Changing a nanobody against a Moraxella caprae phage integrase central domain-containing protein

The target sequence, which may be one domain of the protein: MDPLENRDAQKQNELIKRANTLNHFIDEWQTIQHAKNLAPDTYRKQNDNTARIRKSLGHLQITDISPATIIEFVNDIQKTRIYKGIEVKGVLKSILQIAVSRRIINHNPASDLTGTYT

The starting nanobody, numbered sequentially along the chain: QVQLQESGGGLVQAGGSLRLSCAASGTIFSIYPNGWYRQAPGKEREFVAAIFYTGGTVYADSVKGRFTISRDNAKNTVYLQMNSLKPEDTAVYYCAVFKYDEDSGYYYTYWGQGTQVTVSS

Structure prediction before any mutation:
């Protein structure tokens, strides 16, 4: 086994795994959102919303995110902050829609959730 | 501290081509997302194209098929090849890098100073 070829293969596999994490799709979504001349308060809110998603779910493979995963995440926020949970759920749904559009997943797991406030 | 320098703007006739460059210091483009944005007079800044650390790319619908973003990691430089230019492509073009801070979970956007592209009919 050629050590150089093994290093390149391991590097490529790591890139593929990172490309299929929720963090990757958050990066795409934020890049598009940051194109606008948003007020500073709006930038702070968007950063807070995505930071919450990254901390809890960002490392997951996009295909491992189920409706149950999302309900648990949103409900934890809504224990103290109902409207923040609604806001974060909306952002998460928009991010996941990118993966639906690329046919990585067939349905948006954030759609039609039960058990979260609306 | 991130510093970005755009170059390659200018005046070109409709149907022509330009290649924009963005050289970075204080960061490594192969680690962070990088993008091109543009702002025409009296309009909001809009997304044009982005390249991610995976090599994946995304384009605004208005430039798909005409513009190509690419990266040269050895030169720490990102390019925007603009073909089939139209008068509506006239704008100041900005390079940006998005650095993710793992402690806060926040993205911080660093902008270049911009380069003017003018497409005459």
């Amino acid at each position: 086994m050629d050590p150089l070829e093994n290093r390149d293969a391991q590097k490529q596999n790591e890139l593929i795994k990172r490309a299929n994490t929720l963090n990757h799709f958050i990066d795409e979504w934020q890049t598009i959102q940051h194109a606008k001349n948003l007020a500073p308060d709006t930038y702070r809110k968007q950063n807070d919303n995505t930071a919450r998603i990254r901390k809890s779910l960002g490392h997951l493979q996009i295909t491992d995110i189920s409706p149950a995963t999302i309900i648990e995440f949103v409900n934890d926020i809504q224990k103290t902050r109902i409207y923040k949970g609604i806001e974060v759920k909306g952002v998460l749904k928009s991010i996941l829609q990118i993966a639906v559009s690329r046919r990585i997943i067939n349905h948006n797991p954030a759609s039609d959730l039960t058990g979260t406030y609306t | 501290q991130v510093q970005l320098q755009e170059s390659g703007g200018g005046l070109v006739q409709a149907g022509g081509s330009l290649r924009l460059s963005c050289a970075a210091s204080g960061t490594i483009f192969s680690i962070y997302p990088n993008g091109w944005y543009r702002q025409a007079p009296g309009k909001e800044r809009e997304f044009v194209a982005a390249i991610f650390y995976t090599g994946g790319t995304v384009y605004a619908d208005s430039v798909k098929g005409r513009f190509t973003i690419s990266r040269d990691n050895a030169k720490n430089t990102v390019y925007l090849q603009m073909n089939s230019l139209k008068p509506e492509d006239t704008a100041v073009y900005y390079c940006a890098v998005f650095k993710y801070d793992e402690d806060s979970g926040y993205y911080y956007t660093y902008w270049g100073q911009g380069t003017q592209v003018t497409v005459s009919s």

All structures and effects here are computational, so each outcome is a prediction, not the result of an assay.

The first variant, Y106R in the nanobody's CDR3, is predicted to bind more weakly than the starting design. An aromatic ring gives way to a flexible, positively charged side chain, but neither design can be placed reliably on the target, so no contacts explain the difference. The starting design remains the incumbent.

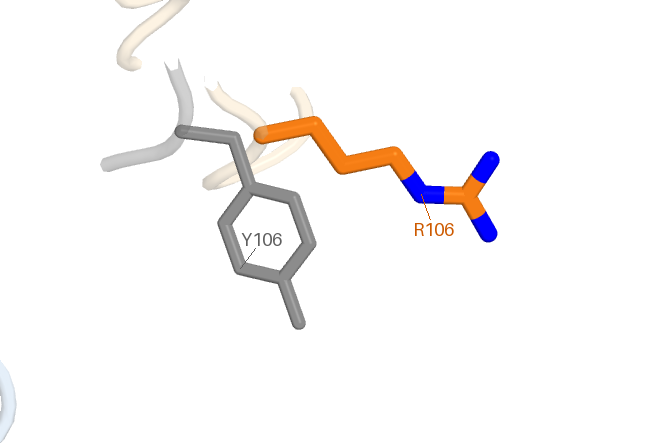
Y106R, with the old binder laid onto the new pose; close-ups show the old side chain gray, the new one orange and target residues blue, though here none is near enough to draw. Throughout, dashed lines are the polar contacts of just the one model drawn; a bond that most other predictions lack is treated as absent in the text.

With V58I in CDR2, predicted affinity is much higher. The nanobody now settles into a well-defined position, with I58 against I32 on a target helix. Isoleucine keeps valine's branched, nonpolar character and adds one carbon, which plausibly lets it reach this hydrophobic partner. With no reliable earlier pose to compare, that contact may be only part of the explanation. This variant becomes the incumbent.

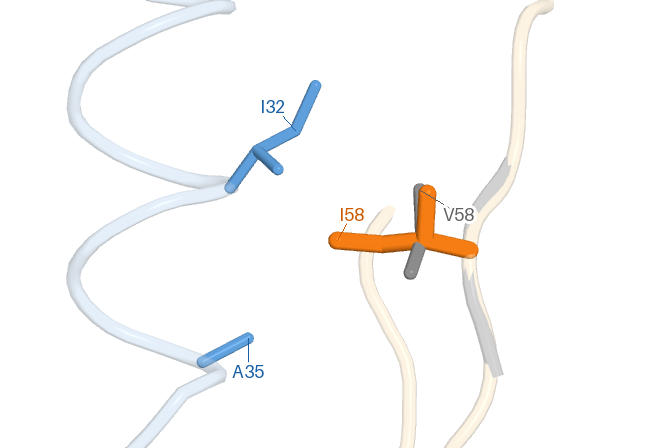
V58I beside target I32 and A35, with the old binder laid onto the new pose.

Y53W, also in CDR2, underperforms in silico. The tyrosine lies against the target's L15, A19 and H24, whereas tryptophan keeps only A19. The larger double ring seems to fit this helical surface less well, so extra bulk brings less contact. Y53 stays.

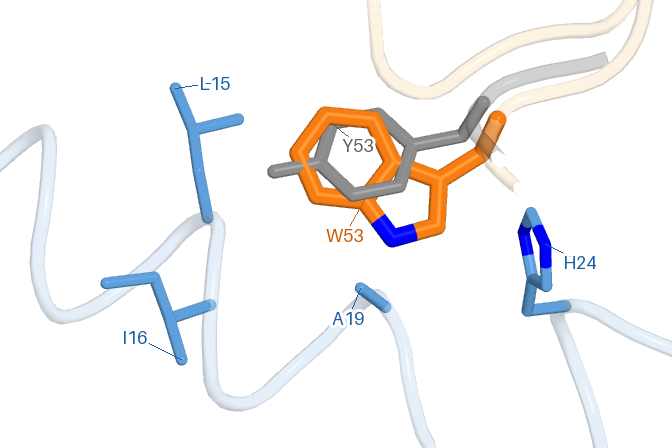
Y53W with target L15, I16, A19 and H24.

Y100H in CDR3 leaves predicted binding essentially unchanged. Histidine keeps the tyrosine's contact with target R54 and adds a hydrogen bond to it. The pose also moves: the nanobody's Y37 gains a hydrogen bond to target H34, its Y53 gains one to the backbone of R18, and its T54 meets A19. Meanwhile its Y107 loses its hold on target D27 and its hydrogen bond to T31. Gains and losses appear to cancel, and the incumbent stands.

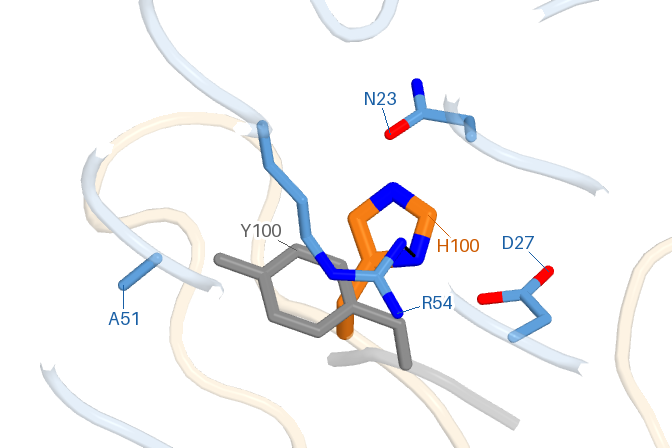
Y100H with target N23, D27, A51 and R54.

The variant pairing G105L with Y107F, both in CDR3, is predicted to bind more tightly. G105 only grazes target N47, and leucine grazes A51 as well. Y107 lies along the target's D27, Q30, T31 and H34, hydrogen bonding to T31 and the backbone of D27. Phenylalanine gives up those bonds and the T31 contact, but keeps its ring against the others. The hydroxyl is therefore dispensable in this combination. Leucine may add nonpolar surface or restrain a loop that glycine left flexible, but the two effects cannot be separated. Both changes pass into the incumbent.

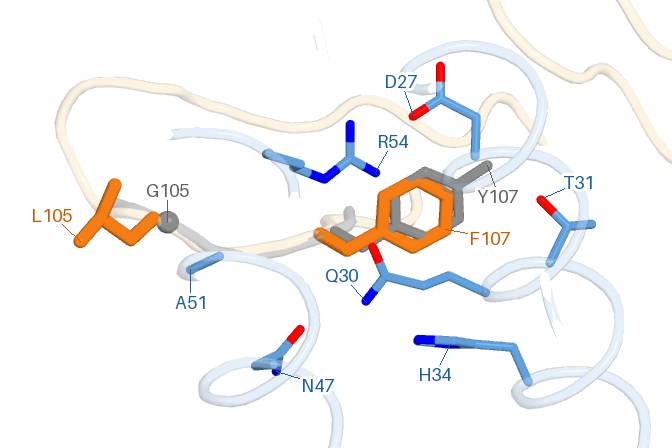
G105L and Y107F with target D27, Q30, T31, H34, N47, A51 and R54.

F52Q with Y53H, in CDR2, is far less likely to bind, by the model. Glutamine retains the phenylalanine's contacts with target E28 and T31 and adds a hydrogen bond to the backbone of E28. Histidine keeps A19 and H24, reaches F25 and E28, and hydrogen bonds to E28 and the backbones of A19 and H24. The nanobody's I31 and T54 gain contacts too. The interface looks richer, so the contacts do not explain the result. Polar groups must shed water to be buried, and perhaps the new bonds do not repay that cost. Neither change is kept.

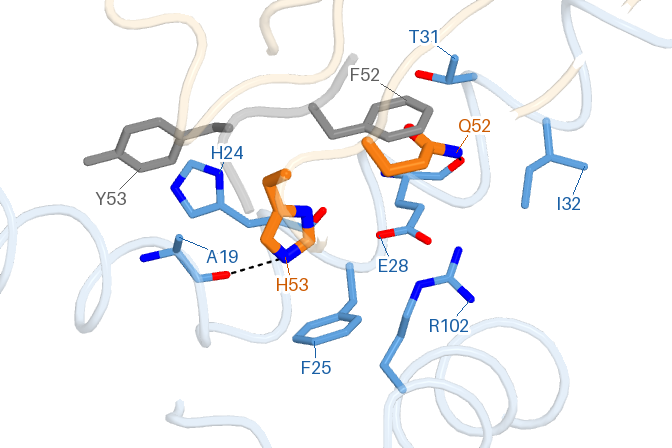
F52Q and Y53H with target A19, H24, F25, E28, T31, I32 and R102.

Combining P33S in CDR1 with Y106F in CDR3 sharply reduces predicted binding. The proline rests against target D27 and T31, while serine makes no lasting contact. Position 106 touches target N47 with either ring. The pose shifts, giving the nanobody's T109 a hydrogen bond to H34 but pulling its Y53 off A19 and its F107 off D27. Losing proline's compact ring and backbone rigidity is a plausible cause, although the missing hydroxyl at 106 could contribute. The incumbent is retained.

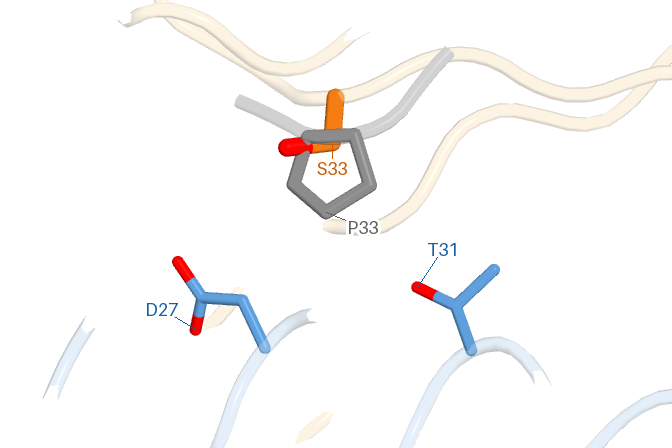
P33S with target D27 and T31.

Predicted affinity is much lower for F52N. The phenylalanine covers target E28 and T31, and with asparagine in its place the model no longer finds a dependable arrangement for the complex. This single change suggests that a short, polar amide cannot replace the nonpolar surface that position 52 presents to the helix. F52 stays.

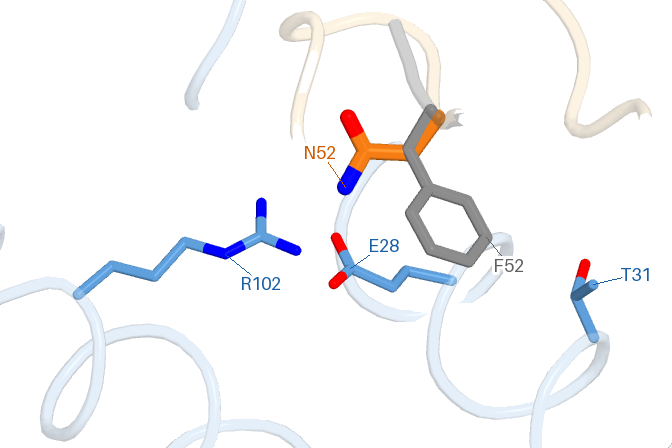
F52N with target E28, T31 and R102, the variant laid onto the earlier design's pose.

F52Y is predicted to bind much more weakly. The ring still meets target E28 and now touches H24, while its packing against T31 gives way to a hydrogen bond. Elsewhere, the nanobody's Y37 gains contacts with target A35 and the backbone of T31, and its Y53 bonds to the backbone of R18. In this background the hydroxyl may seat the ring less favorably, but the contacts hardly account for so large a drop. The change is discarded.

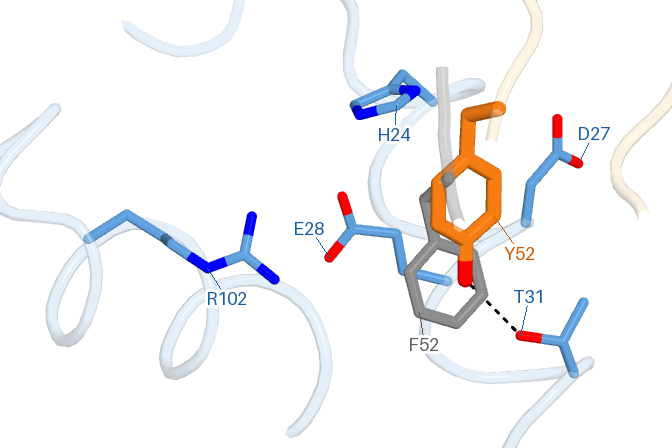
F52Y with target H24, D27, E28, T31 and R102.

The next variant carries T54Q in CDR2 and F107S in CDR3, and it underperforms the incumbent in silico. The nanobody's T54 sits against target H24 and F25 and hydrogen bonds to E28 and R102, whereas the longer glutamine merely brushes A19 and N20. At 107, the ring's contact with target D27, Q30 and H34 is exchanged for hydrogen bonds to Q30, R54 and, through the nanobody backbone, N47. As the pose shifts, L105 comes against target A51, R54 and K55. These gains apparently fall short of the lost packing, and either change could be responsible. Both are dropped.

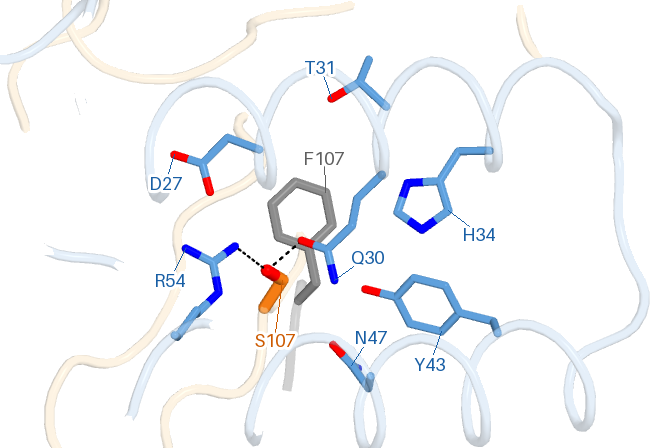
F107S with target D27, Q30, T31, H34, Y43, N47 and R54.

Predicted binding improves with Y100I and T109I, both in CDR3. I100 lies against target R54 as the tyrosine did, a reasonable match because arginine has a nonpolar stem beneath its charged tip. T109 is only at the fringe of target H34, while isoleucine, similarly branched but larger and nonpolar, makes full contact. The nanobody's Y53 also gains target L15, and its L105 gains A51 and R54. Better packing across the interface is the likely benefit, though neither change can be credited alone. This is the new incumbent.

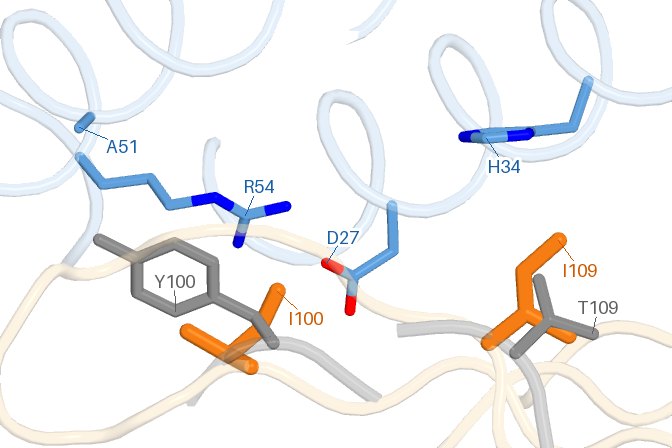
Y100I and T109I with target D27, H34, A51 and R54.

T54R together with I109D makes the nanobody much less likely to bind, by the model. In the incumbent, T54 touches target H24 and I109 touches H34, but the variant has no trustworthy placement. A long positive side chain could crowd the first site, and a carboxylate could be costly to bury at the second. Which matters more is unresolved, and neither is kept.

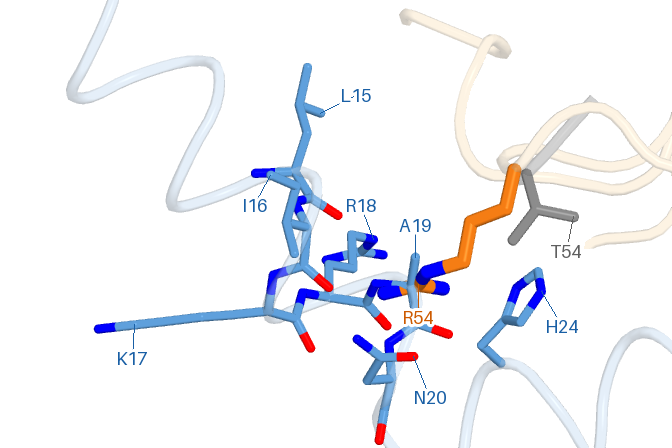
T54R with target L15, I16, K17, R18, A19, N20 and H24, the variant laid onto the earlier design's pose.

For F52L, predicted affinity is about the same. Leucine covers target E28 and T31 just as phenylalanine does. Around it, the hydrogen bond to target N37 passes from the nanobody's E44 to its F47 backbone, Y53 bonds to H24 instead of the L15 backbone, and I58 reaches T31. Position 52 seems to need a sizeable hydrophobic group more than an aromatic ring as such. With no clear gain, the incumbent keeps F52.

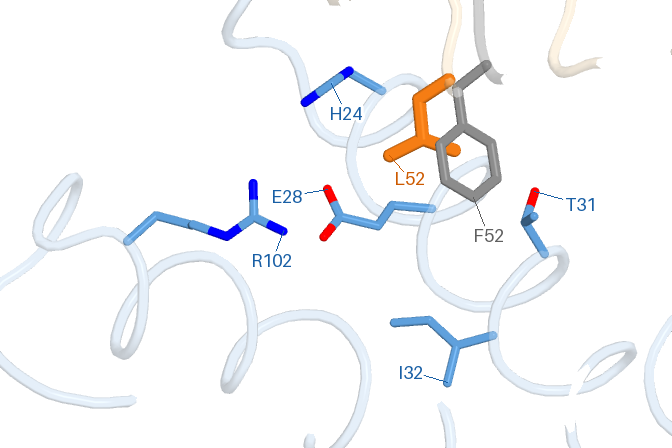
F52L with target H24, E28, T31, I32 and R102.

Y106L lowers predicted affinity. The tyrosine in this incumbent stretches across target N47, D48 and A51, while leucine reaches only N47. The long, flat ring with its polar tip probably suits this partly polar helix face better than a shorter aliphatic side chain does. Y106 is retained.

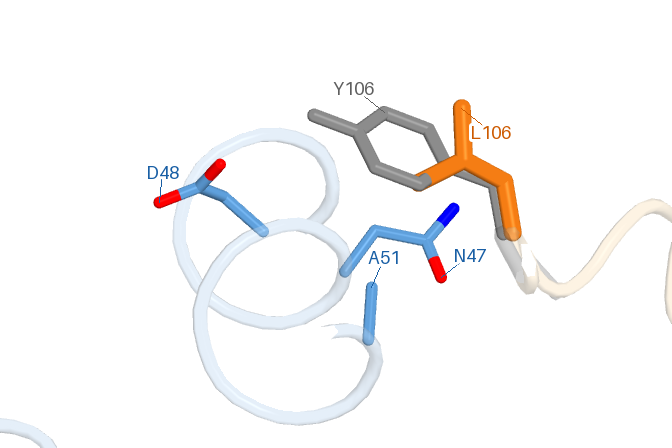
Y106L with target N47, D48 and A51.

F52Y paired with Y53F performs on a par with the incumbent in silico. This time Y52 keeps the packing against both E28 and T31 of the target. F53 loses the hydrogen bond to the target's L15 backbone but adds R18 and H24 to its contacts with L15 and A19, and the nanobody's F98 gains H34. The earlier penalty for F52Y thus appears to depend on context. Either F53 or the CDR3 changes adopted since then could make the difference. The incumbent stays.

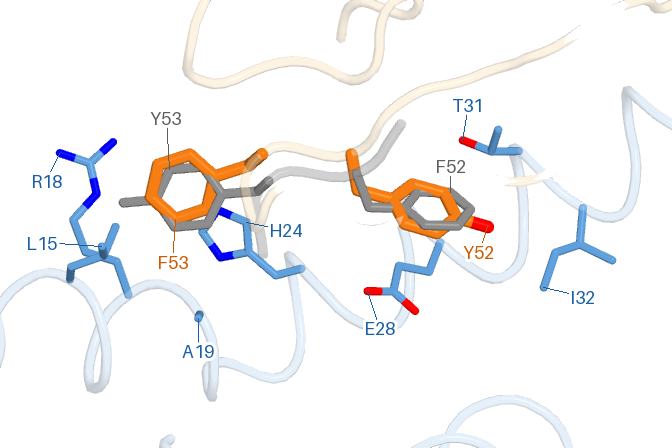
F52Y and Y53F with target L15, R18, A19, H24, E28, T31 and I32.

Y53R in CDR2 with F98I in CDR3 is predicted to bind far more weakly. Y53 had been resting on target L15 and A19, and F98 on target T31; after the changes, the complex has no well-determined geometry. Arginine would bring a positive charge near the target's R18, and isoleucine may be too short to replace the ring at 98. Both explanations are tentative, and the pair is set aside.

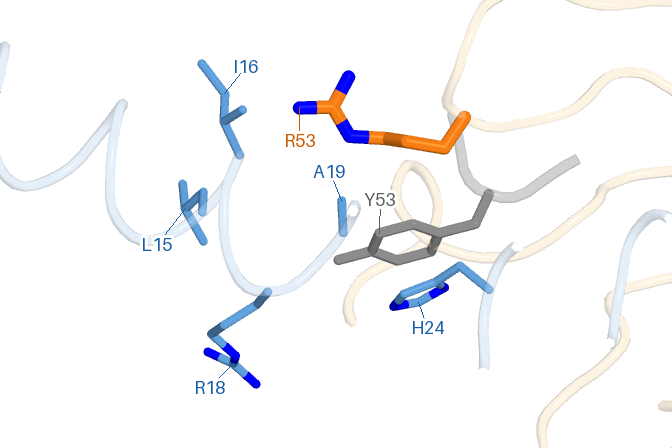
Y53R with target L15, I16, R18, A19 and H24.

With I31T in CDR1 and Y53L in CDR2, predicted binding holds steady. The smaller threonine loosens the contact that isoleucine made with target R18. Leucine loses the tyrosine's backbone hydrogen bond, but keeps target L15 and A19 and picks up R18. One change may offset the other, or both may simply be tolerated. The incumbent is unaltered.

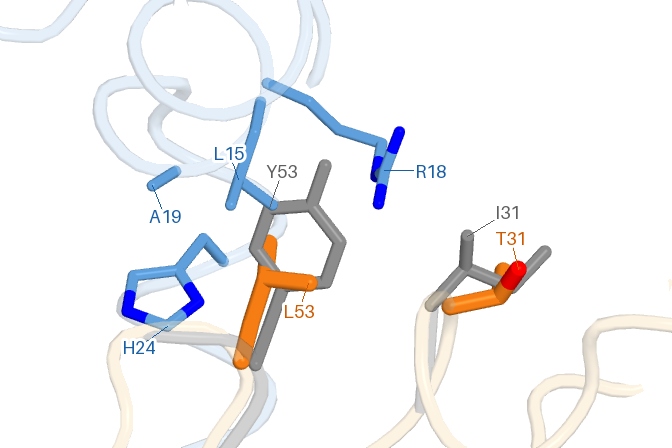
I31T and Y53L with target L15, R18, A19 and H24.

Y53D makes the nanobody about as likely to bind as the incumbent, by the model. Aspartate gives up the tyrosine's contacts with target L15 and A19 and forms a salt bridge with R18. Charge pairing apparently compensates for the lost packing without exceeding it, so Y53 remains.

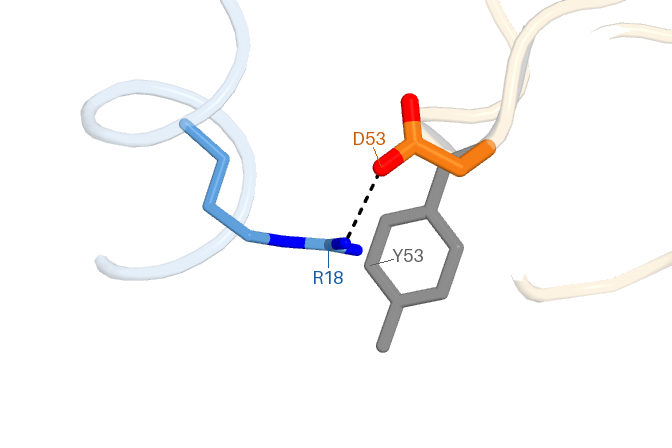
Y53D with target R18, the old binder laid onto the new pose.

The best design overall carries V58I, Y100I, G105L, Y107F and T109I. Its interface is confidently modelled, and it is predicted to bind far more tightly than the starting nanobody.

Its sequence is: QVQLQESGGGLVQAGGSLRLSCAASGTIFSIYPNGWYRQAPGKEREFVAAIFYTGGTIYADSVKGRFTISRDNAKNTVYLQMNSLKPEDTAVYYCAVFKIDEDSLYFYIYWGQGTQVTVSS

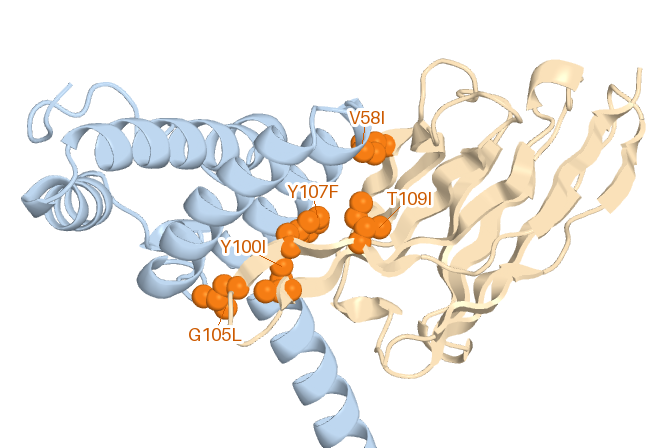
The whole final complex, with the target pale blue, the binder pale orange and side chains that differ from the start as orange spheres.

The predictions favor close, largely nonpolar packing along the target's helices, especially the stretch from D27 to A35. There the nanobody sets I58 against I32, F52 against E28 and T31, P33 against D27 and T31, and F98 against T31. Its F107 spans D27, Q30, T31 and H34, with I109 also on H34. In the framework, F47 meets target A35 and E44 hydrogen bonds to the loop residue N37. The evidence is clearest for isoleucine at 58 and a large hydrophobic side chain at 52, where leucine also serves. The preferences at 33, 98, 107 and 109 rest on paired changes.

Along target N47 to K55, the model favors tyrosine at nanobody position 106, with I100 and L105 against R54, each of these last two adopted as part of a pair. Near target L15 to H24, the small T54 fares better than the variants with longer side chains there. Position 53 is more permissive: aspartate can pair with R18, and phenylalanine or leucine is tolerated in the combinations tried.

The changes to avoid, by these predictions, are a polar amide at 52, tryptophan at 53, and leucine or arginine at 106. Tyrosine at 52 is risky and depends on its surroundings. The pairs that put arginine at 53 or 54, aspartate at 109, or serine at 33 or 107 also fare poorly. Extra hydrogen bonds alone are a poor guide on this target, since several variants gain them with no improvement in predicted binding.